User: Which surface does this minibinder cover on its target, a bacterial ferrous iron transporter FeoA-like domain-containing protein?

Target: MTSLDKLSIGDVMTVRELEKNSRVRRRLLDMGITVGAMIKVRGKAPLGDPIEIGVRGYRLTLRKEEASIVLGE

Starting binder: HRPSRLQRAMIAWFARYAREAREDGASPRVRRELASLLRQLRRARSDRESVRIWRRAAAVIFEYRDETKGVLRPEQ

The two are predicted to dock like this:
């Protein structure tokens, strides 16, 4: 199990867990990043922040901090 | 000054982001800020300067994302 911010471009993850109670978790849930969601890493900026992903048929741009709380396989 | 591999990668990534934001209807203010930061990034004379500009660019990117509630483009 790994965090989303550590994936390579083109990798796919199924979300298993979001790290505990925070506004970051709430924001991610509101954007559709829920347990069981499939995420594809579409792009990573040179410093690893921002990270672009595909989820639920849409592109999202995440902070590395946000990506780091998304855990999956 | 020749841009490093890092600076070139930052320019490429950010230029695509700025273009897509414009196509998706970013406000004139956001478009001007992204364009200004892209111009500064192209003119940077060191990786240290590029990183500084990049951090400002990231802040604008997340402000824009928050304005649109996180969803900007359907996947193609």

Advisor: It covers a hydrophobic, proline-containing loop, the neighbouring strands and some nearby helical residues, using its first and third helices and its tail. Structures and outcomes alike are computed, not measured, with each effect coming from a comparison of scores for predicted interfaces. Each variant is made from, and compared with, the best design so far, called the template.

User: What does phenylalanine in place of Pro74 do?

Advisor: This tail proline only grazes the target's Gly57 and Tyr58. The predicted effect is neutral. Phenylalanine rests against Tyr58, but the added contact brings no evident benefit.

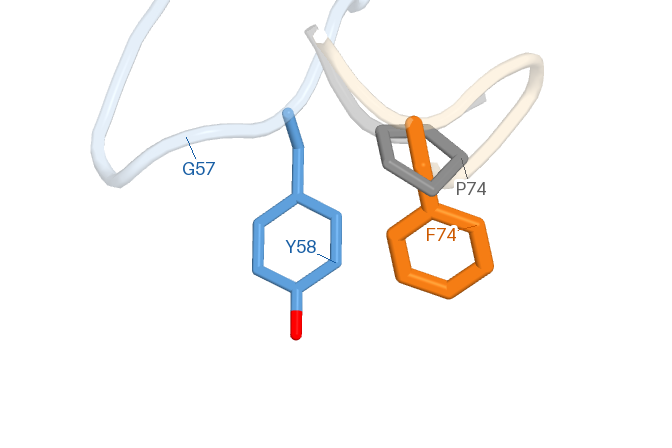
Phenylalanine (orange) in place of Pro74 (gray), with target Gly57 and Tyr58 (blue). Throughout, dashed lines are the polar contacts of just the one model drawn; the text follows the consensus of the predictions, so the two can differ.

User: And isoleucine in place of Arg65?

Advisor: From the third helix, this arginine forms a salt bridge with target Glu66, hydrogen bonds to the backbone of Thr61 and touches Met31, though it lies near the like-charged Arg27 and Arg63. The variant is inferior by the score. Isoleucine simply leans on Thr61, so the lost polar bonds probably outweigh any relief from repulsion.

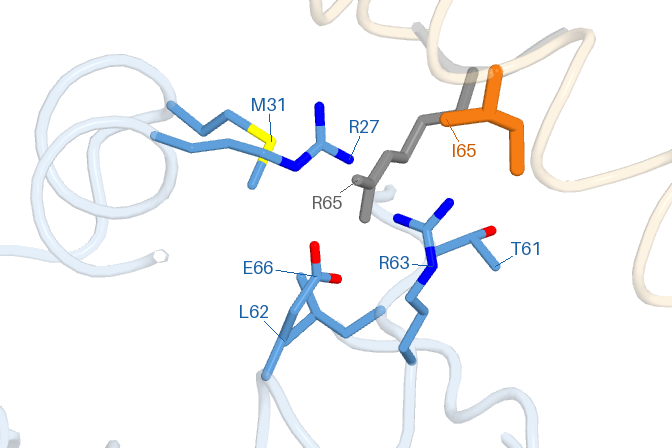
Isoleucine in place of Arg65, with target Arg27, Met31, Thr61 and Glu66.

User: What about leucine in place of Trp13?

Advisor: This first-helix tryptophan spans the target's Ala45, Pro46, Pro50 and Glu52. The predicted effect is negative. Leucine keeps only Ala45, and although binder Tyr17 picks up Pro50 and Glu52, that apparently cannot make up for the broad ring.

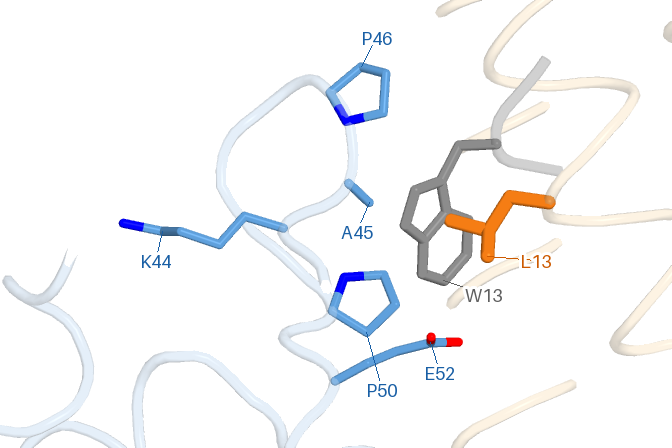
Leucine in place of Trp13, with target Ala45, Pro46, Pro50 and Glu52.

User: How does serine in place of Ile61 fare?

Advisor: The isoleucine, on the third helix, sits against target Pro50. The variant comes out level with the template. Serine hardly reaches Pro50, but binder Trp13 and Arg65 gain contacts that may compensate.

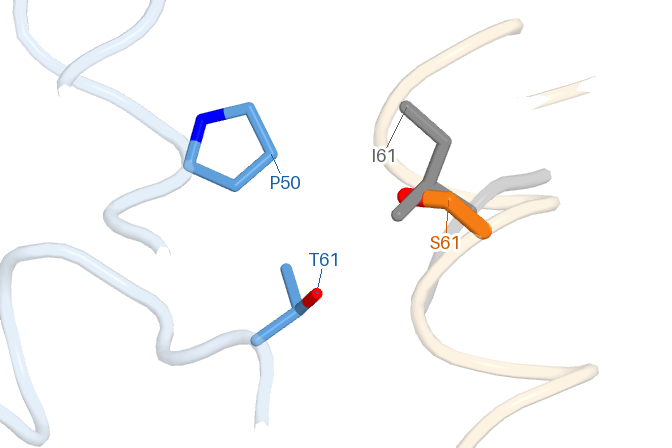
Serine in place of Ile61, with target Pro50 and Thr61.

User: What happens with tyrosine in place of Glu20?

Advisor: This first-helix glutamate pairs with target Arg59 while lying near the negative Glu52. The score hardly moves. Tyrosine lies against Arg59, so the loss of an attraction may be balanced by new packing and less repulsion.

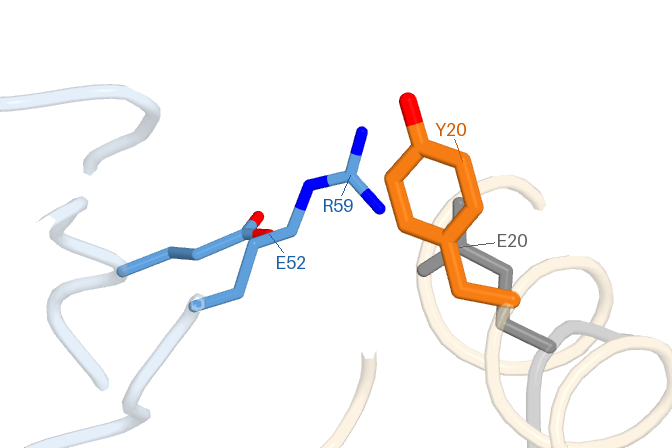
Tyrosine in place of Glu20, with target Glu52 and Arg59.

User: And tyrosine in place of Arg65?

Advisor: The template's arginine links target Glu66, Met31 and the Thr61 backbone. Here the predicted effect is negative. Like isoleucine, tyrosine contacts Thr61 without the salt bridge or backbone hydrogen bond, suggesting that bulk cannot stand in for arginine's charged tip.

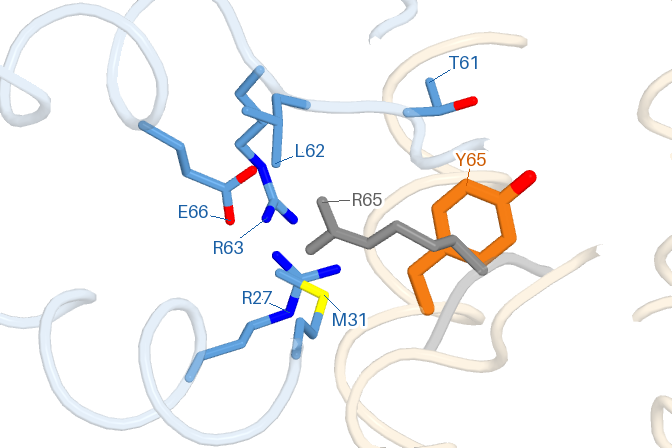
Tyrosine in place of Arg65, with target Met31, Thr61 and Glu66.

User: What does valine in place of Leu6 change?

Advisor: The leucine, early in the first helix, brushes target Pro46 and Leu47. The result is about even. The shorter valine retains only a faint contact with Pro46, and there was probably little to lose.

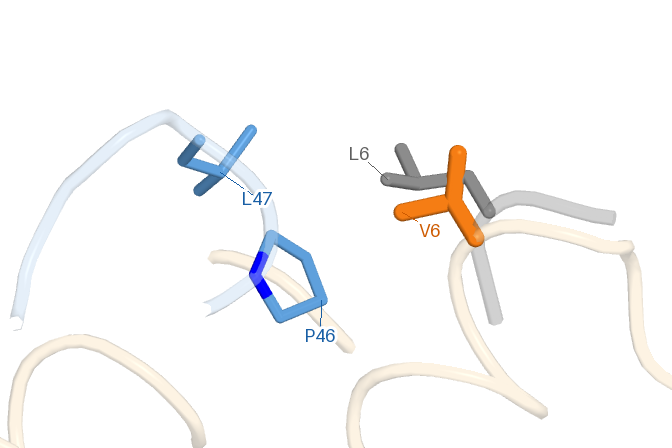
Valine in place of Leu6, with target Pro46 and Leu47.

User: How about tyrosine in place of Trp13?

Advisor: The tryptophan covers target Ala45, Pro46, Pro50 and Glu52. The predicted effect is neutral. Tyrosine gives up the prolines but contacts Lys44, Ala45 and Glu52, hydrogen bonding to the last. An aromatic ring with a polar group seems to serve where leucine does not.

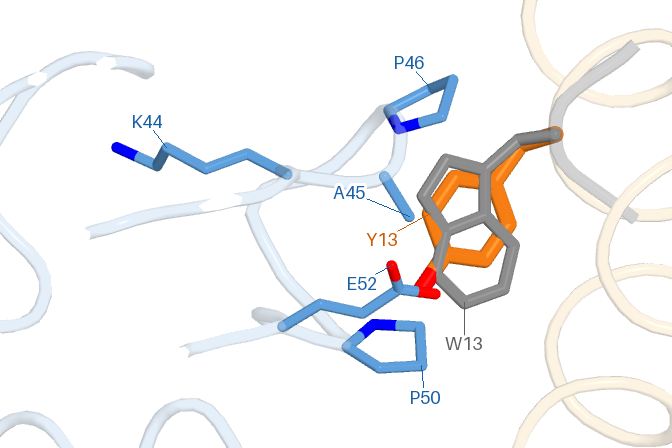
Tyrosine in place of Trp13, with target Lys44, Ala45, Pro46, Pro50 and Glu52.

User: What comes of serine in place of Phe62?

Advisor: This third-helix phenylalanine lies against target Pro50, Thr61, Leu62 and Arg63. The variant is superior by the score and becomes the template. Serine keeps only Arg63, but binder Ala58 now meets target Arg63, binder Ile61 meets target Thr61, and binder Leu72 takes over from Val71 against target Tyr58. Binder Arg65 is also no longer close to the positive charge of target Arg63. Removing the ring may let the helix settle more comfortably.

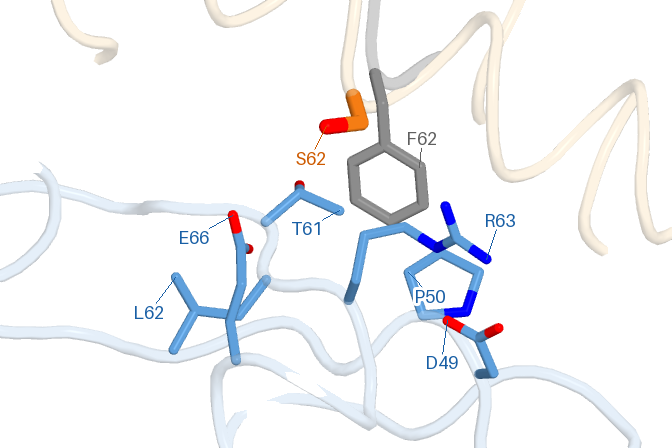
Serine in place of Phe62, with target Pro50, Thr61, Leu62 and Arg63.

User: With Ser62 carried forward, what does valine in place of Thr68 do?

Advisor: The threonine, at the end of the third helix, has no lasting contact with the target. The score is essentially unchanged. Valine finds no partner either, which likely explains the result.

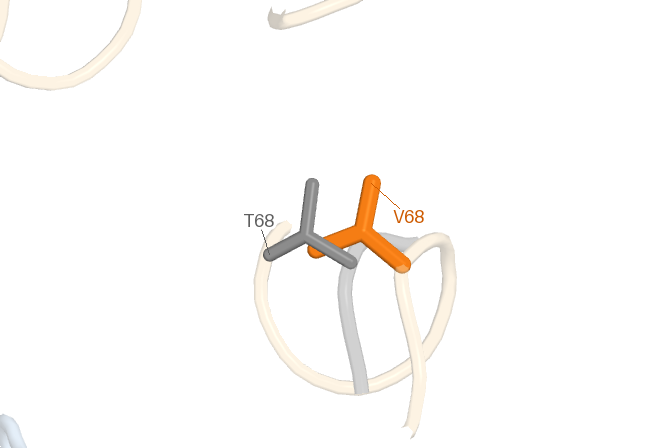
Valine in place of Thr68, with no target residue near enough to show.

User: And lysine in place of Arg16?

Advisor: This first-helix arginine forms a salt bridge with target Glu52. By the score, the variant is inferior. Lysine keeps the charge but loses the bridge, and sits near the positive target Arg59. Arginine's longer reach and forked tip probably matter here.

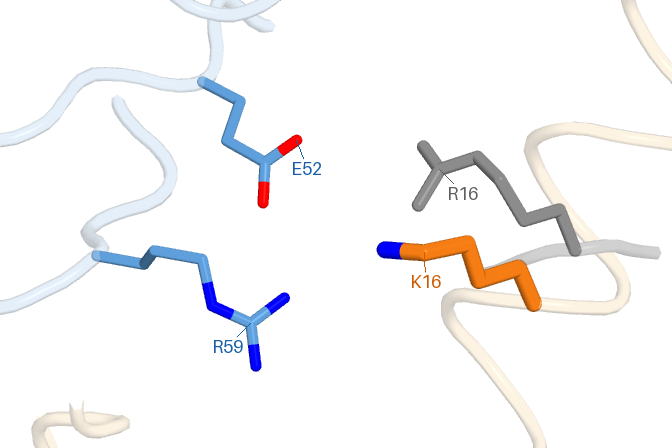
Lysine in place of Arg16, with target Glu52 and Arg59.

User: What about threonine in place of Ala9?

Advisor: In this template, the first-helix alanine only skims target Pro46. The replacement makes no appreciable difference. Threonine sits more snugly on Pro46, and binder Trp54 gains a hydrogen bond to that proline's backbone, so the contacts do not explain the lack of gain.

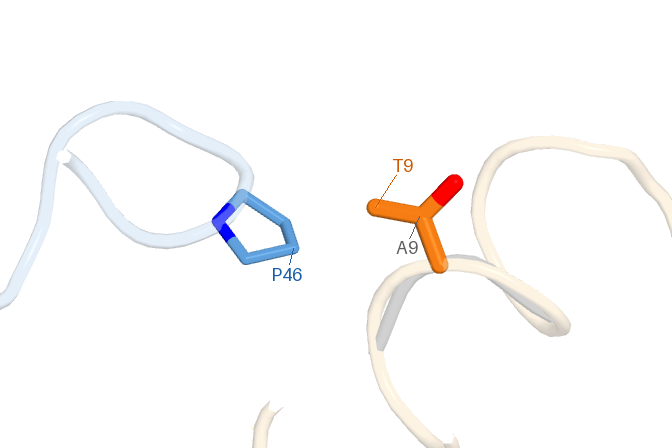
Threonine in place of Ala9, with target Pro46.

User: How does isoleucine in place of Arg65 fare on the Ser62 template?

Advisor: The arginine still engages target Glu66, Met31 and the Thr61 backbone, with Arg27 nearby. The predicted effect is strongly negative. Isoleucine scarcely reaches Arg27 and Thr61, and binder Trp54 loses its hydrogen bond to the target's Asp49 backbone, as it does in the earlier isoleucine variant. Without Phe62, the helix may depend more heavily on the arginine as an anchor.

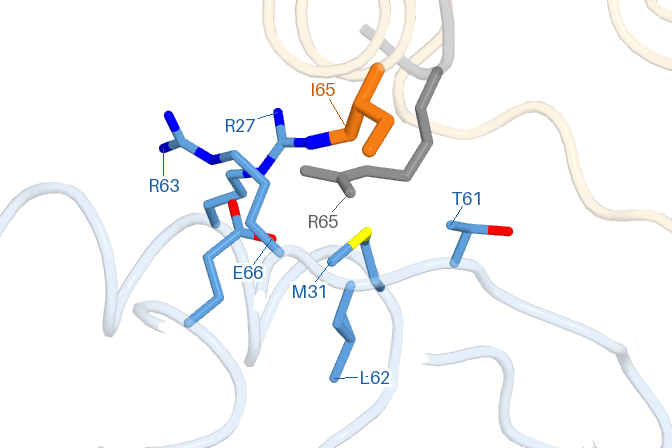
Isoleucine in place of Arg65, with target Arg27, Met31, Thr61 and Glu66.

User: What happens with tryptophan in place of Leu72?

Advisor: This tail leucine touches target Tyr58 and Leu60. Variant and template are roughly tied. Tryptophan holds only Leu60, so its extra size appears to add nothing useful.

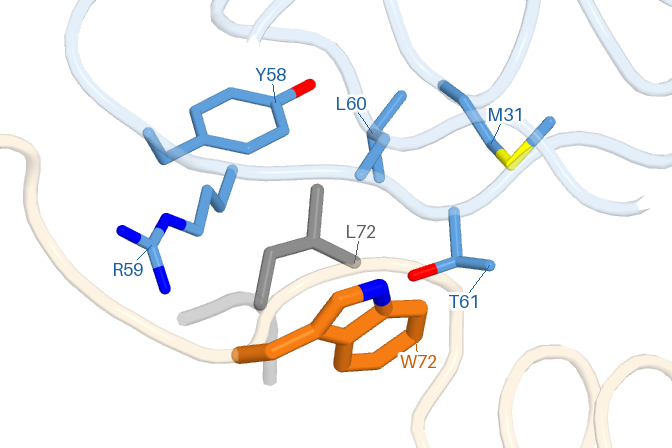
Tryptophan in place of Leu72, with target Tyr58 and Leu60.

User: And tryptophan in place of Glu75?

Advisor: This tail glutamate has a salt bridge with target Arg42, a backbone hydrogen bond with Gly57, and packing against Gly57 and Tyr58. The predicted effect is neutral. Tryptophan keeps none of these steadily, which suggests that the end of the tail contributes less than its contacts imply.

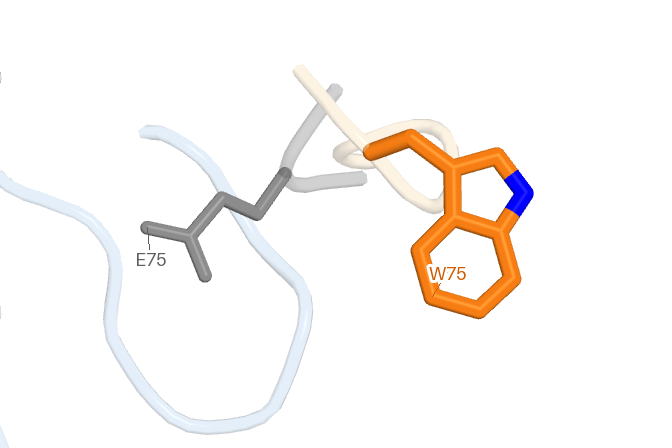
Tryptophan in place of Glu75, with the old binder overlaid on the new pose and no target residue near enough to show.

User: What does tryptophan in place of Tyr17 do?

Advisor: The tyrosine, on the first helix, makes glancing contact with target Glu52 and Thr61. The score stays about where it is. Tryptophan donates a hydrogen bond to Thr61, apparently too small a gain to register.

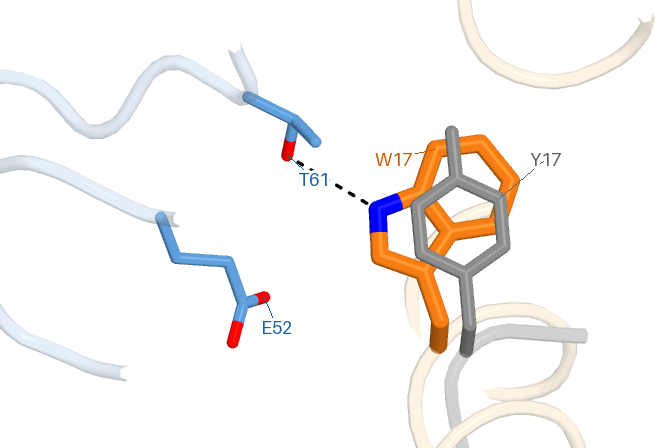
Tryptophan in place of Tyr17, with target Glu52 and Thr61.

User: How about glutamate in place of Asp66?

Advisor: In this template, the third-helix aspartate pairs with target Arg27. Neither version comes out ahead. Glutamate loses that salt bridge and just brushes target Met31, while the binder's tail gains polar bonds to target Lys40 and Arg42, perhaps offsetting the loss.

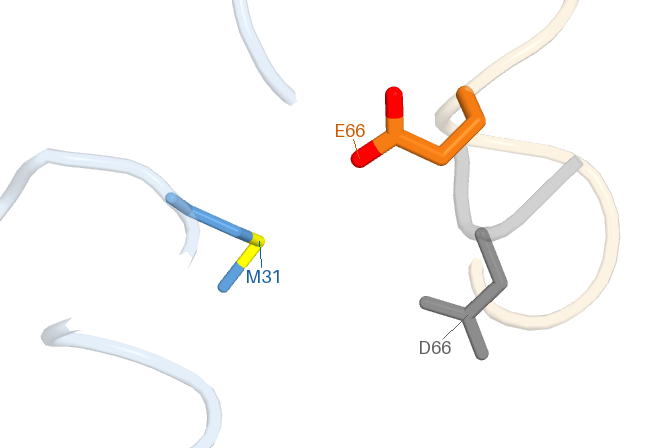
Glutamate in place of Asp66, with target Met31 and the old binder overlaid on the new pose.

User: And methionine in place of Lys69?

Advisor: The lysine, just past the third helix, has no consistent partner on the target. The predicted effect is positive, and this variant becomes the template. Methionine settles against target Met31, probably extending the hydrophobic contact with a flexible, uncharged side chain.

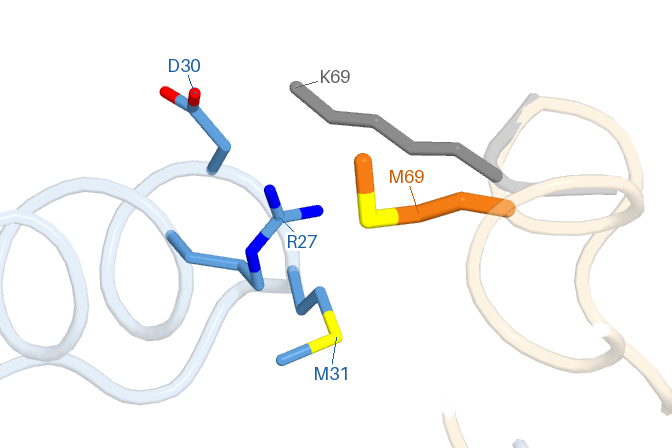
Methionine in place of Lys69, with target Arg27, Asp30 and Met31.

User: Which design is best overall?

Advisor: The one with serine in place of Phe62 and methionine in place of Lys69. It is superior to the starting binder by the score, and its interface is predicted with confidence.

Final binder: HRPSRLQRAMIAWFARYAREAREDGASPRVRRELASLLRQLRRARSDRESVRIWRRAAAVISEYRDETMGVLRPEQ

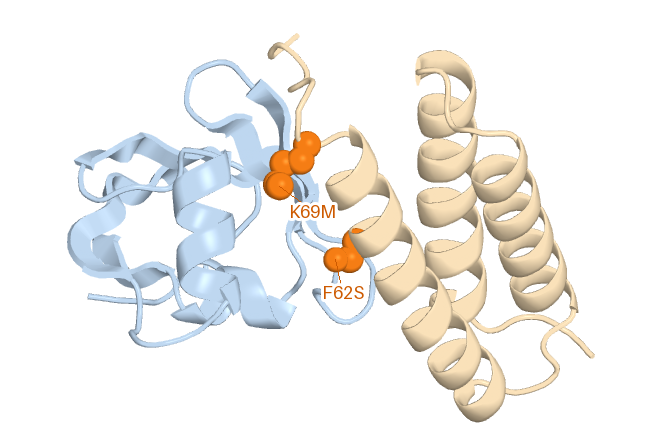
The whole final complex, with the target pale blue, the binder pale orange, and binder Ser62 and Met69 as orange spheres.

User: So what does this target want from a binder?

Advisor: The predictions favor arginine at binder position 65, reaching target Glu66 and the Thr61 backbone, and arginine at 16, paired with target Glu52. At 13 they favor an aromatic ring, either tryptophan or tyrosine, beside target Ala45. Binder Met10, Val51 and Trp54 also cover that target loop, though no variant tests them. The predicted gains come from a small serine at 62, next to target Arg63, and a hydrophobic methionine at 69, against target Met31.

They disfavor isoleucine or tyrosine at 65, lysine at 16 and leucine at 13. Large aromatics at tail positions 72, 74 and 75 offer no predicted advantage. Contacts alone are an unreliable guide, since the side chain at 62 that touches less of the target gives the better modelled interface.